Scientist: This site on a bacterial ubiquitin Mut7-C domain-containing protein mixes nonpolar side chains with charged ones and exposed backbone. How does a nanobody cover the greasy parts without leaving polar groups unpartnered?

The target sequence is: MLSFKRVRAVRVHLRGPRRETLELAGRRTVAQVLAELGIDPGTVLVIRGDELLTPDVVLGAEDEVEVRPVVSGG

The starting nanobody is: QVQLVESGGGSVQPGGSLRLSCVVSGYTDSISFYGWFRQVPGKGLEWVSGISRSSGSAYYADSVKGRFTISQDNAKNTVYLQMNSLKPEDTAMYYCAARGLYSDYYGGFDYWGKGTQVTVSS

In silico complex, binder last:
């Protein structure tokens, strides 16, 4: 295992009925991350710390976000 | 329950175009999101593009943005990928995928096609 260089990853915490954490390598926008996971960006909120992120925000190495469904009632 | 069948693959010269089709059958009202993925032998699966079934909003990997266009015709239960300005690095098996509307909040796609080969070479 090479230890001098670690692959940079975005850590994505899915906060649905079953909690799951995924790591995605490479730079991509919030919208791209969600679409790769099959999640319609219009159905979730993405939070980094205390900040609600818009779909166009670029995520990079060491970013950590939570993905929560929009509470719409239906 | 849901089946996806890709077609439209083939061989083309660099700079050429192909249009992939994905015909979706079965319980199609349960689908929320479509995606295209590709895989080069010996490498991992790469996401290419996605589209929301309800809103029609389309999303692209940076490697294909500006060259590929995803679209859908929900009356025909068909998803398309128009591929223009093809490069040798676009050579791969292309898979159509669909996510269920009532799926758990896992990431990922529930249904997959068997793929269609695209080869770009001179």
């Amino acid at each position: 295992m090479l230890s001098f260089k670690r692959v940079r990853a975005v850590r994505v915490h899915l906060r649905g009925p079953r909690r799951e954490t995924l790591e995605l390598a490479g730079r991509r926008t919030v919208a791209q991350v969600l679409a790769e996971l099959g999640i319609d960006p219009g159905t979730v909120l993405v939070i980094r710390g205390d900040e609600l992120l818009t779909p166009d925000v670029v995520l990079g190495a060491e970013d950590e976000v939570e993905v929560r469904p929009v509470v719409s009632g239906g | 329950q849901v089946q996806l069948v890709e077609s439209g693959g083939g061989s083309v010269q660099p700079g050429g175009s192909l249009r992939l089709s994905c015909v979706v059958s079965g319980y199609t009202d349960s689908i929320s999101f479509y995606g295209w993925f590709r895989q080069v032998p010996g490498k991992g699966l790469e996401w290419v593009s996605g589209i929301s079934r309800s809103s029609g909003s389309a999303y692209y990997a940076d490697s294909v943005k500006g060259r590929f266009t995803i679209s859908q015709d929900n009356a025909k239960n068909t998803v398309y990928l128009q591929m223009n300005s093809l490069k040798p690095e676009d050579t791969a098996m292309y898979y159509c995928a669909a996510r269920g509307l009532y799926s758990d909040y896992y990431g990922g796609f529930d249904y997959w096609g068997k793929g269609t080969q695209v080869t770009v070479s001179s």

Colleague: Every structure and binding effect here is computed, not measured. Numbering is sequential along each chain, with no antibody scheme.

Initially, the binder's Phe33, in CDR1, lies across target Ala35 and Gly38 through Pro41. Its framework Trp47, Tyr60 and Asp62 meet the target helix around Gln32, while CDR2 reaches target Asp40 and CDR3 extends toward target Arg18.

Scientist: Is binding preserved with the binder substitutions Y59V and Y105M?

Colleague: No, it's predicted to be reduced. Binder Tyr59, in CDR2, rests against target Ala31, Ala35 and Pro41, and Tyr105, in CDR3, against target Gly16 and Pro69. Both rings go at once and the variant has no reliable pose, so this round can't separate their roles.

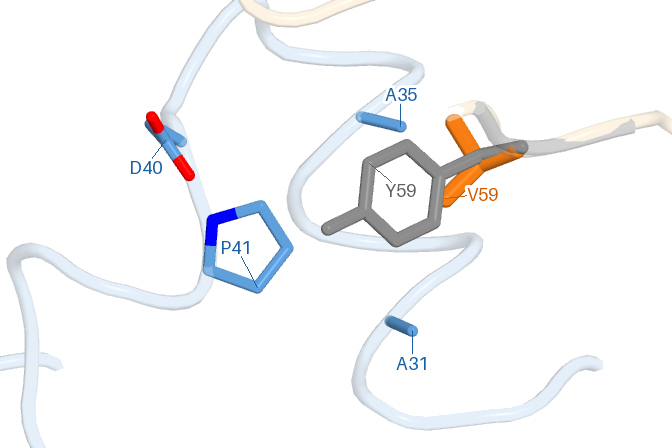
Y59V laid onto the earlier pose near Ala31, Ala35 and Pro41, with the old side chain gray, the new one orange and target residues blue. The close-ups each come from a single predicted structure, whose polar contacts are dashed; the text goes by what most predictions agree on, which may be fewer bonds.

Scientist: Does R99Y with Y105L outperform the starting design?

Colleague: No, it's predicted to underperform badly, with no dependable placement. Arg99, in CDR3, originally donates a hydrogen bond to the backbone of target Gly38. Tyrosine may not reproduce that geometry, and leucine may not replace the ring at binder position 105.

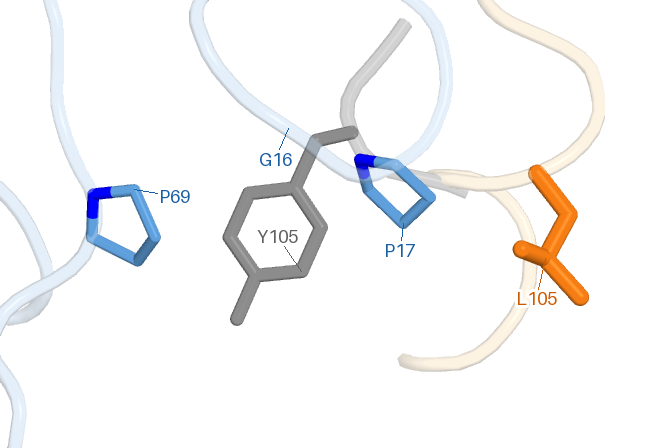
Y105L laid onto the earlier pose, near target Gly16, Pro17 and Pro69.

Scientist: If the binder carried S52A, S55I, R99E and G107A, would binding get stronger?

Colleague: No, it's expected to weaken sharply, and the pose is uncertain. Alanine removes the hydroxyl through which CDR2's Ser52 bonds to target Asp40, and Glu99 reverses a binder charge near an acidic surface. Binder Ser55 and Gly107 only graze the target, though added bulk could matter too.

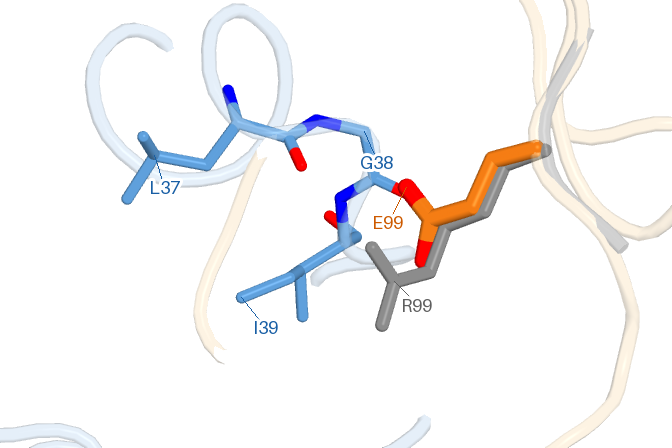
R99E laid onto the earlier pose, near target Leu37, Gly38 and Ile39.

Scientist: Would F33S, S52D, S54I and Y105F make a stronger or weaker candidate?

Colleague: Much weaker, the prediction suggests, with no convincing pose. The binder loses Phe33's broad packing, and Asp52 would put a negative charge beside target Asp40. Either is a plausible cause, but the other two substitutions aren't excluded.

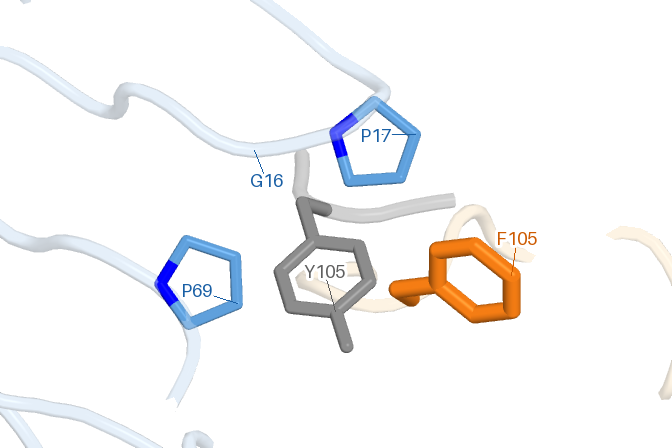
Y105F beside target Gly16, Pro17 and Pro69.

Scientist: Characterise the binding outcome of F33Y with S52G.

Colleague: Severely impaired predicted binding, and no settled pose. Tyrosine adds a hydroxyl to a ring already surrounded by target residues, while glycine removes the one that bonds to target Asp40. An unpartnered polar group could result from either.

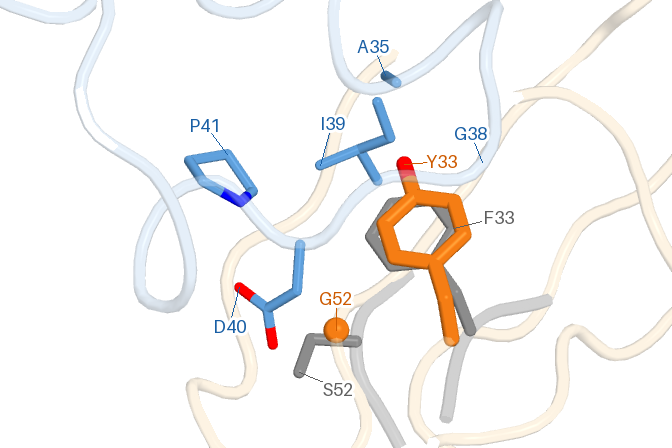
F33Y and S52G beside target Ala35, Gly38, Asp40 and Pro41.

Scientist: Should I expect F33Y with Y105W to boost binding?

Colleague: No, expect a steep decline. Both aromatic side chains grow, possibly crowding the target around Gly38 and Pro69, though no trustworthy pose confirms it. F33Y now appears in two poor variants, but never alone.

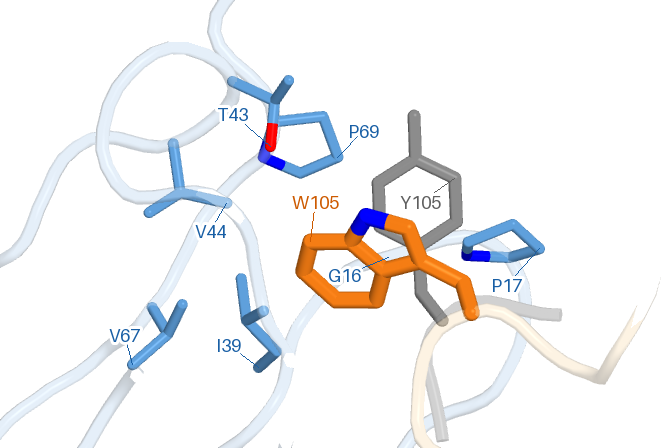
Y105W near target Gly16, Val44, Val67 and Pro69.

Scientist: Is binding preserved with F33I and Y106G?

Colleague: No, it's predicted to be greatly reduced, leaving the pose unresolved. Branched isoleucine probably can't mimic Phe33's flat face, and glycine strips away CDR3's Tyr106 side chain, which bonds to target Arg18 and lies against it and Glu20. The starting design remains the best so far.

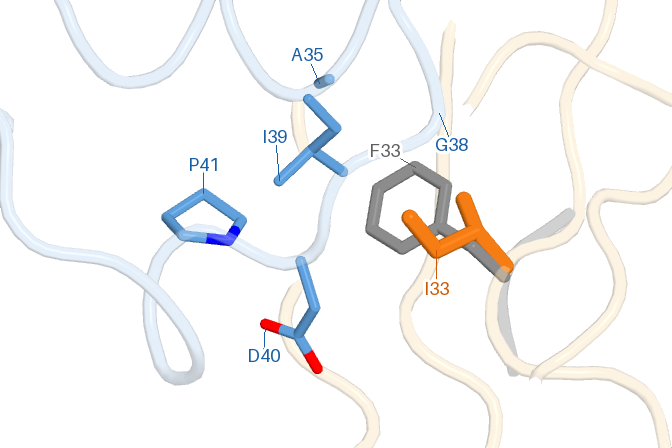
F33I laid onto the earlier pose, near target Ala35, Gly38 and Pro41.

Scientist: Does Y106L alone outperform it?

Colleague: Yes, it's predicted to, and Y106L is carried forward. Leu106 leaves the target's charged Arg18 and Glu20 for Leu14, Gly16, Val67 and Pro69, a nonpolar patch that plausibly suits an aliphatic side chain. Binder Tyr105 moves from that patch to target Arg18, and binder Phe109 gains contact with target Leu37. The improvement comes despite Arg99 losing its hydrogen bond to the target.

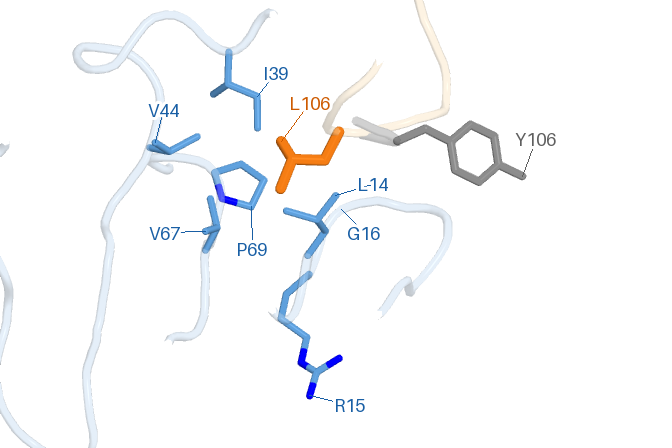
Y106L among target Leu14, Gly16, Val67 and Pro69.

Scientist: If that binder also carried Y59V, would binding get stronger?

Colleague: No, predicted binding stays about the same, so Tyr59 remains. Valine still covers target Ala31 and Ala35, trading Pro41 for Gln32, so a smaller nonpolar group seems sufficient. That casts suspicion on Y105M in the first round, although the background differs.

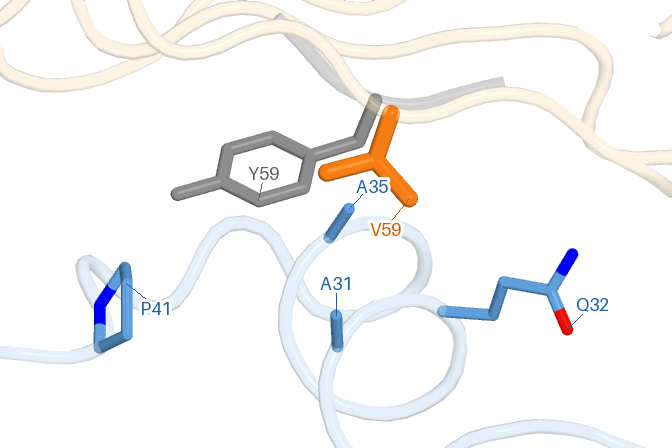
Y59V beside target Ala31, Gln32, Ala35 and Pro41.

Scientist: Would D29S, L101P, S103V and D104L make a stronger or weaker candidate?

Colleague: Stronger, by prediction, and all four are kept. In CDR3, Asp104's packing against target Arg18 gives way to a backbone-to-backbone hydrogen bond from Leu104, and Val103 now brushes target Pro17. Binder positions 29 and 101 have no steady contact before or after. Proline might help shape the loop, but no single substitution can take credit.

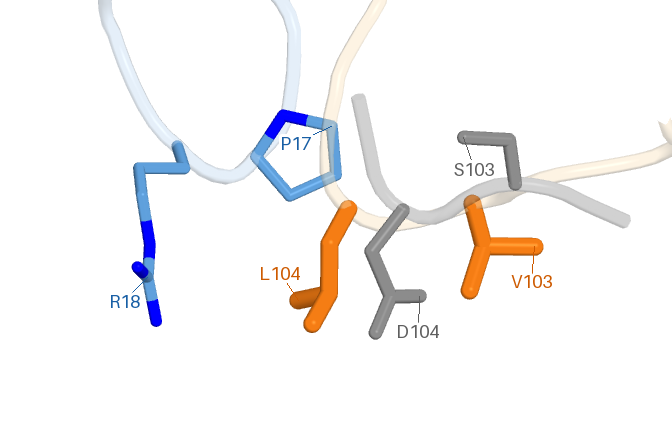
D104L and S103V beside target Pro17 and Arg18.

Scientist: Characterise the outcome of F33R, L104V, Y105D and G107Y.

Colleague: Heavily impaired predicted binding, without a credible pose. Arginine puts a charge into Phe33's packing site, and aspartate replaces a ring lying against target Arg18 and acidic Glu20. Tyrosine at 107 may also be too bulky beside target Leu14 and Leu37. Any of these could contribute.

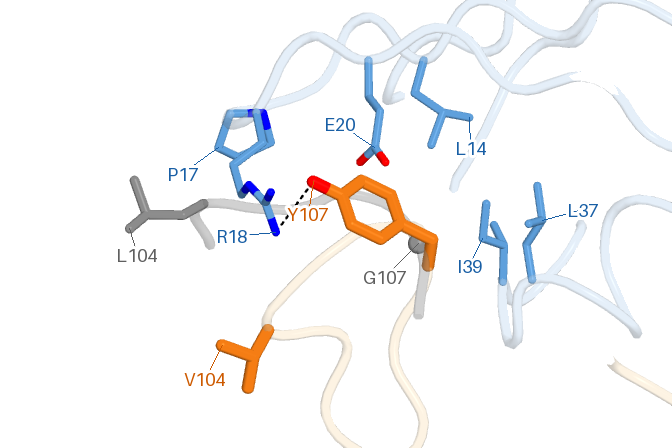
G107Y and L104V near target Leu14, Arg18, Glu20 and Leu37.

Scientist: Should I expect S52H to boost binding?

Colleague: No, expect a large decline, attributable here to one substitution. Binder Ser52 hydrogen-bonds to target Asp40. Histidine can also donate a hydrogen bond, so its bulk or geometry is the likelier problem, though the variant can't be placed reliably.

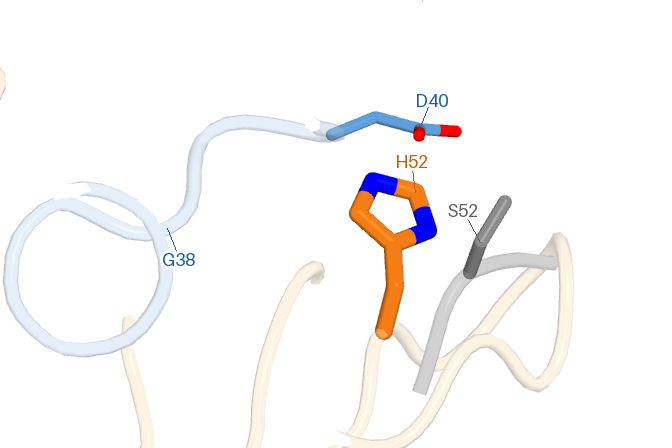
S52H beside target Gly38 and Asp40.

Scientist: Is binding preserved with F33Q?

Colleague: No, predicted binding falls a long way, and no clear pose emerges. Binder Phe33 covers target Ala35, Gly38, Ile39 and Asp40. Glycine leaves the backbone open to a flat ring, and flexible, polar glutamine is probably a poor substitute. Every variant replacing Phe33 fares badly, but this one isolates the position.

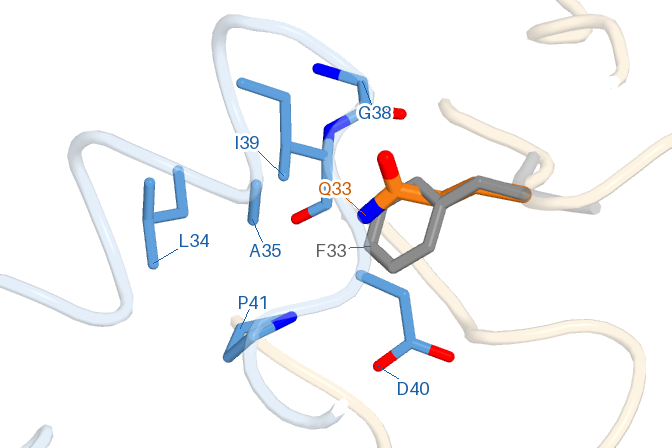
F33Q laid onto the earlier pose, near target Ala35, Gly38, Ile39 and Asp40.

Scientist: Does V103T with L104D outperform the best design so far?

Colleague: No, it's predicted to underperform. Binder Thr103 still brushes target Pro17, and Asp104 keeps the backbone bond to target Arg18, so the contacts don't explain the drop. Perhaps this stretch of CDR3 favors nonpolar side chains, even beside an arginine.

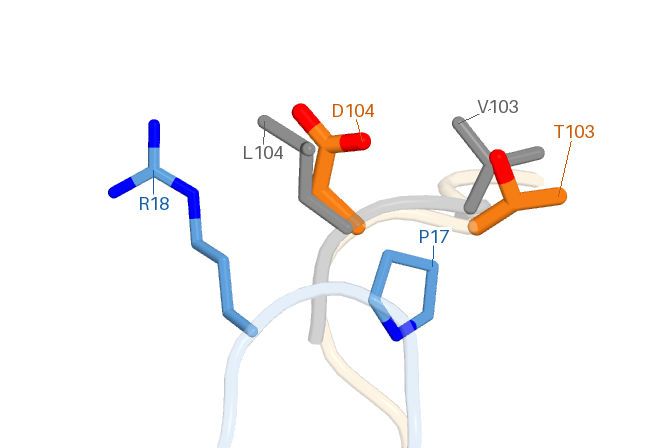
L104D and V103T beside target Pro17 and Arg18.

Scientist: If the binder carried V103D, L104D, Y105I and L106G, would binding get stronger?

Colleague: No, it's expected to weaken greatly, with the pose in doubt. Glycine removes the Leu106 side chain from target Leu14, Val44, Val67 and Pro69, which is probably costly. The binder also gains adjacent negative charges and loses Tyr105's ring, so the blame may be shared.

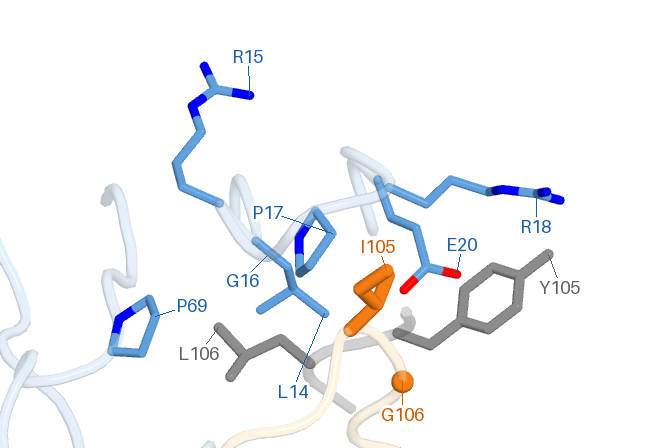
L106G and Y105I laid onto the earlier pose, near target Leu14, Arg18, Glu20 and Pro69.

Scientist: Would S32H with V103I make a stronger or weaker candidate?

Colleague: Stronger, it seems from the prediction, and both are kept. His32, in CDR1, lightly touches target Asp40, where serine has no steady contact, and Ile103 only skims target Pro17, like valine. The larger changes are elsewhere: binder Tyr102 now bonds to the backbone of target Asp40, and both bonds to and rests against target Thr43. Meanwhile binder Leu104 loses its bond to target Arg18, and Tyr105 leaves Arg18 and Glu20. The pair may act indirectly, by repositioning CDR3.

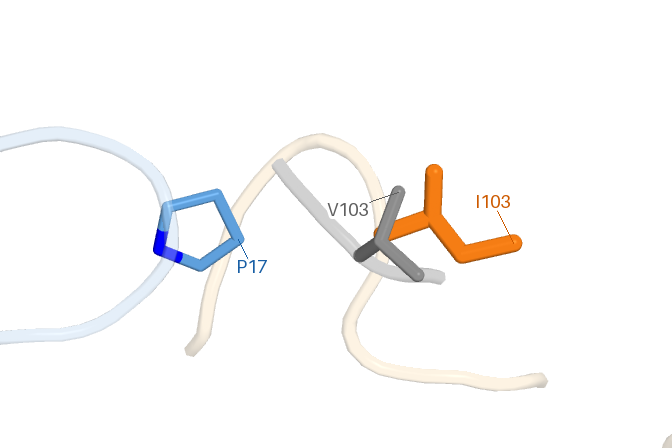
V103I beside target Pro17.

Scientist: Which design is best overall?

Colleague: That one, carrying D29S, S32H, L101P, S103I, D104L and Y106L. It's predicted to bind far better than the start, with a confidently modelled interface.

Its sequence is: QVQLVESGGGSVQPGGSLRLSCVVSGYTSSIHFYGWFRQVPGKGLEWVSGISRSSGSAYYADSVKGRFTISQDNAKNTVYLQMNSLKPEDTAMYYCAARGPYILYLGGFDYWGKGTQVTVSS

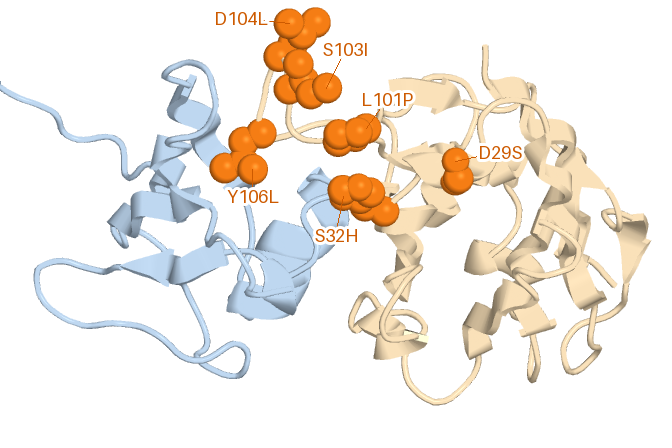
The final complex, with the target pale blue, the binder pale orange and side chains that differ from the start as orange spheres.

Scientist: So what does this target want from a binder?

Colleague: The predictions favor phenylalanine at binder position 33, over target Gly38; a small hydrogen-bonding serine at 52, facing target Asp40; and leucine at 106, in the target's nonpolar patch around Leu14, Val67 and Pro69. Binder Tyr102 adds hydrogen bonds at target Asp40 and Thr43, position 59 accepts tyrosine or valine, and nonpolar residues at 103 and 104 look preferable as a pair.

Binder Trp47, Tyr60 and Asp62 hold target Gln32, while binder Gly108 and Phe109 meet target Leu37, though no round varies them. The predictions argue against polar replacements for Phe33 and bulk at 52 and, less certainly, against glycine at 106 or added negative charge in CDR3.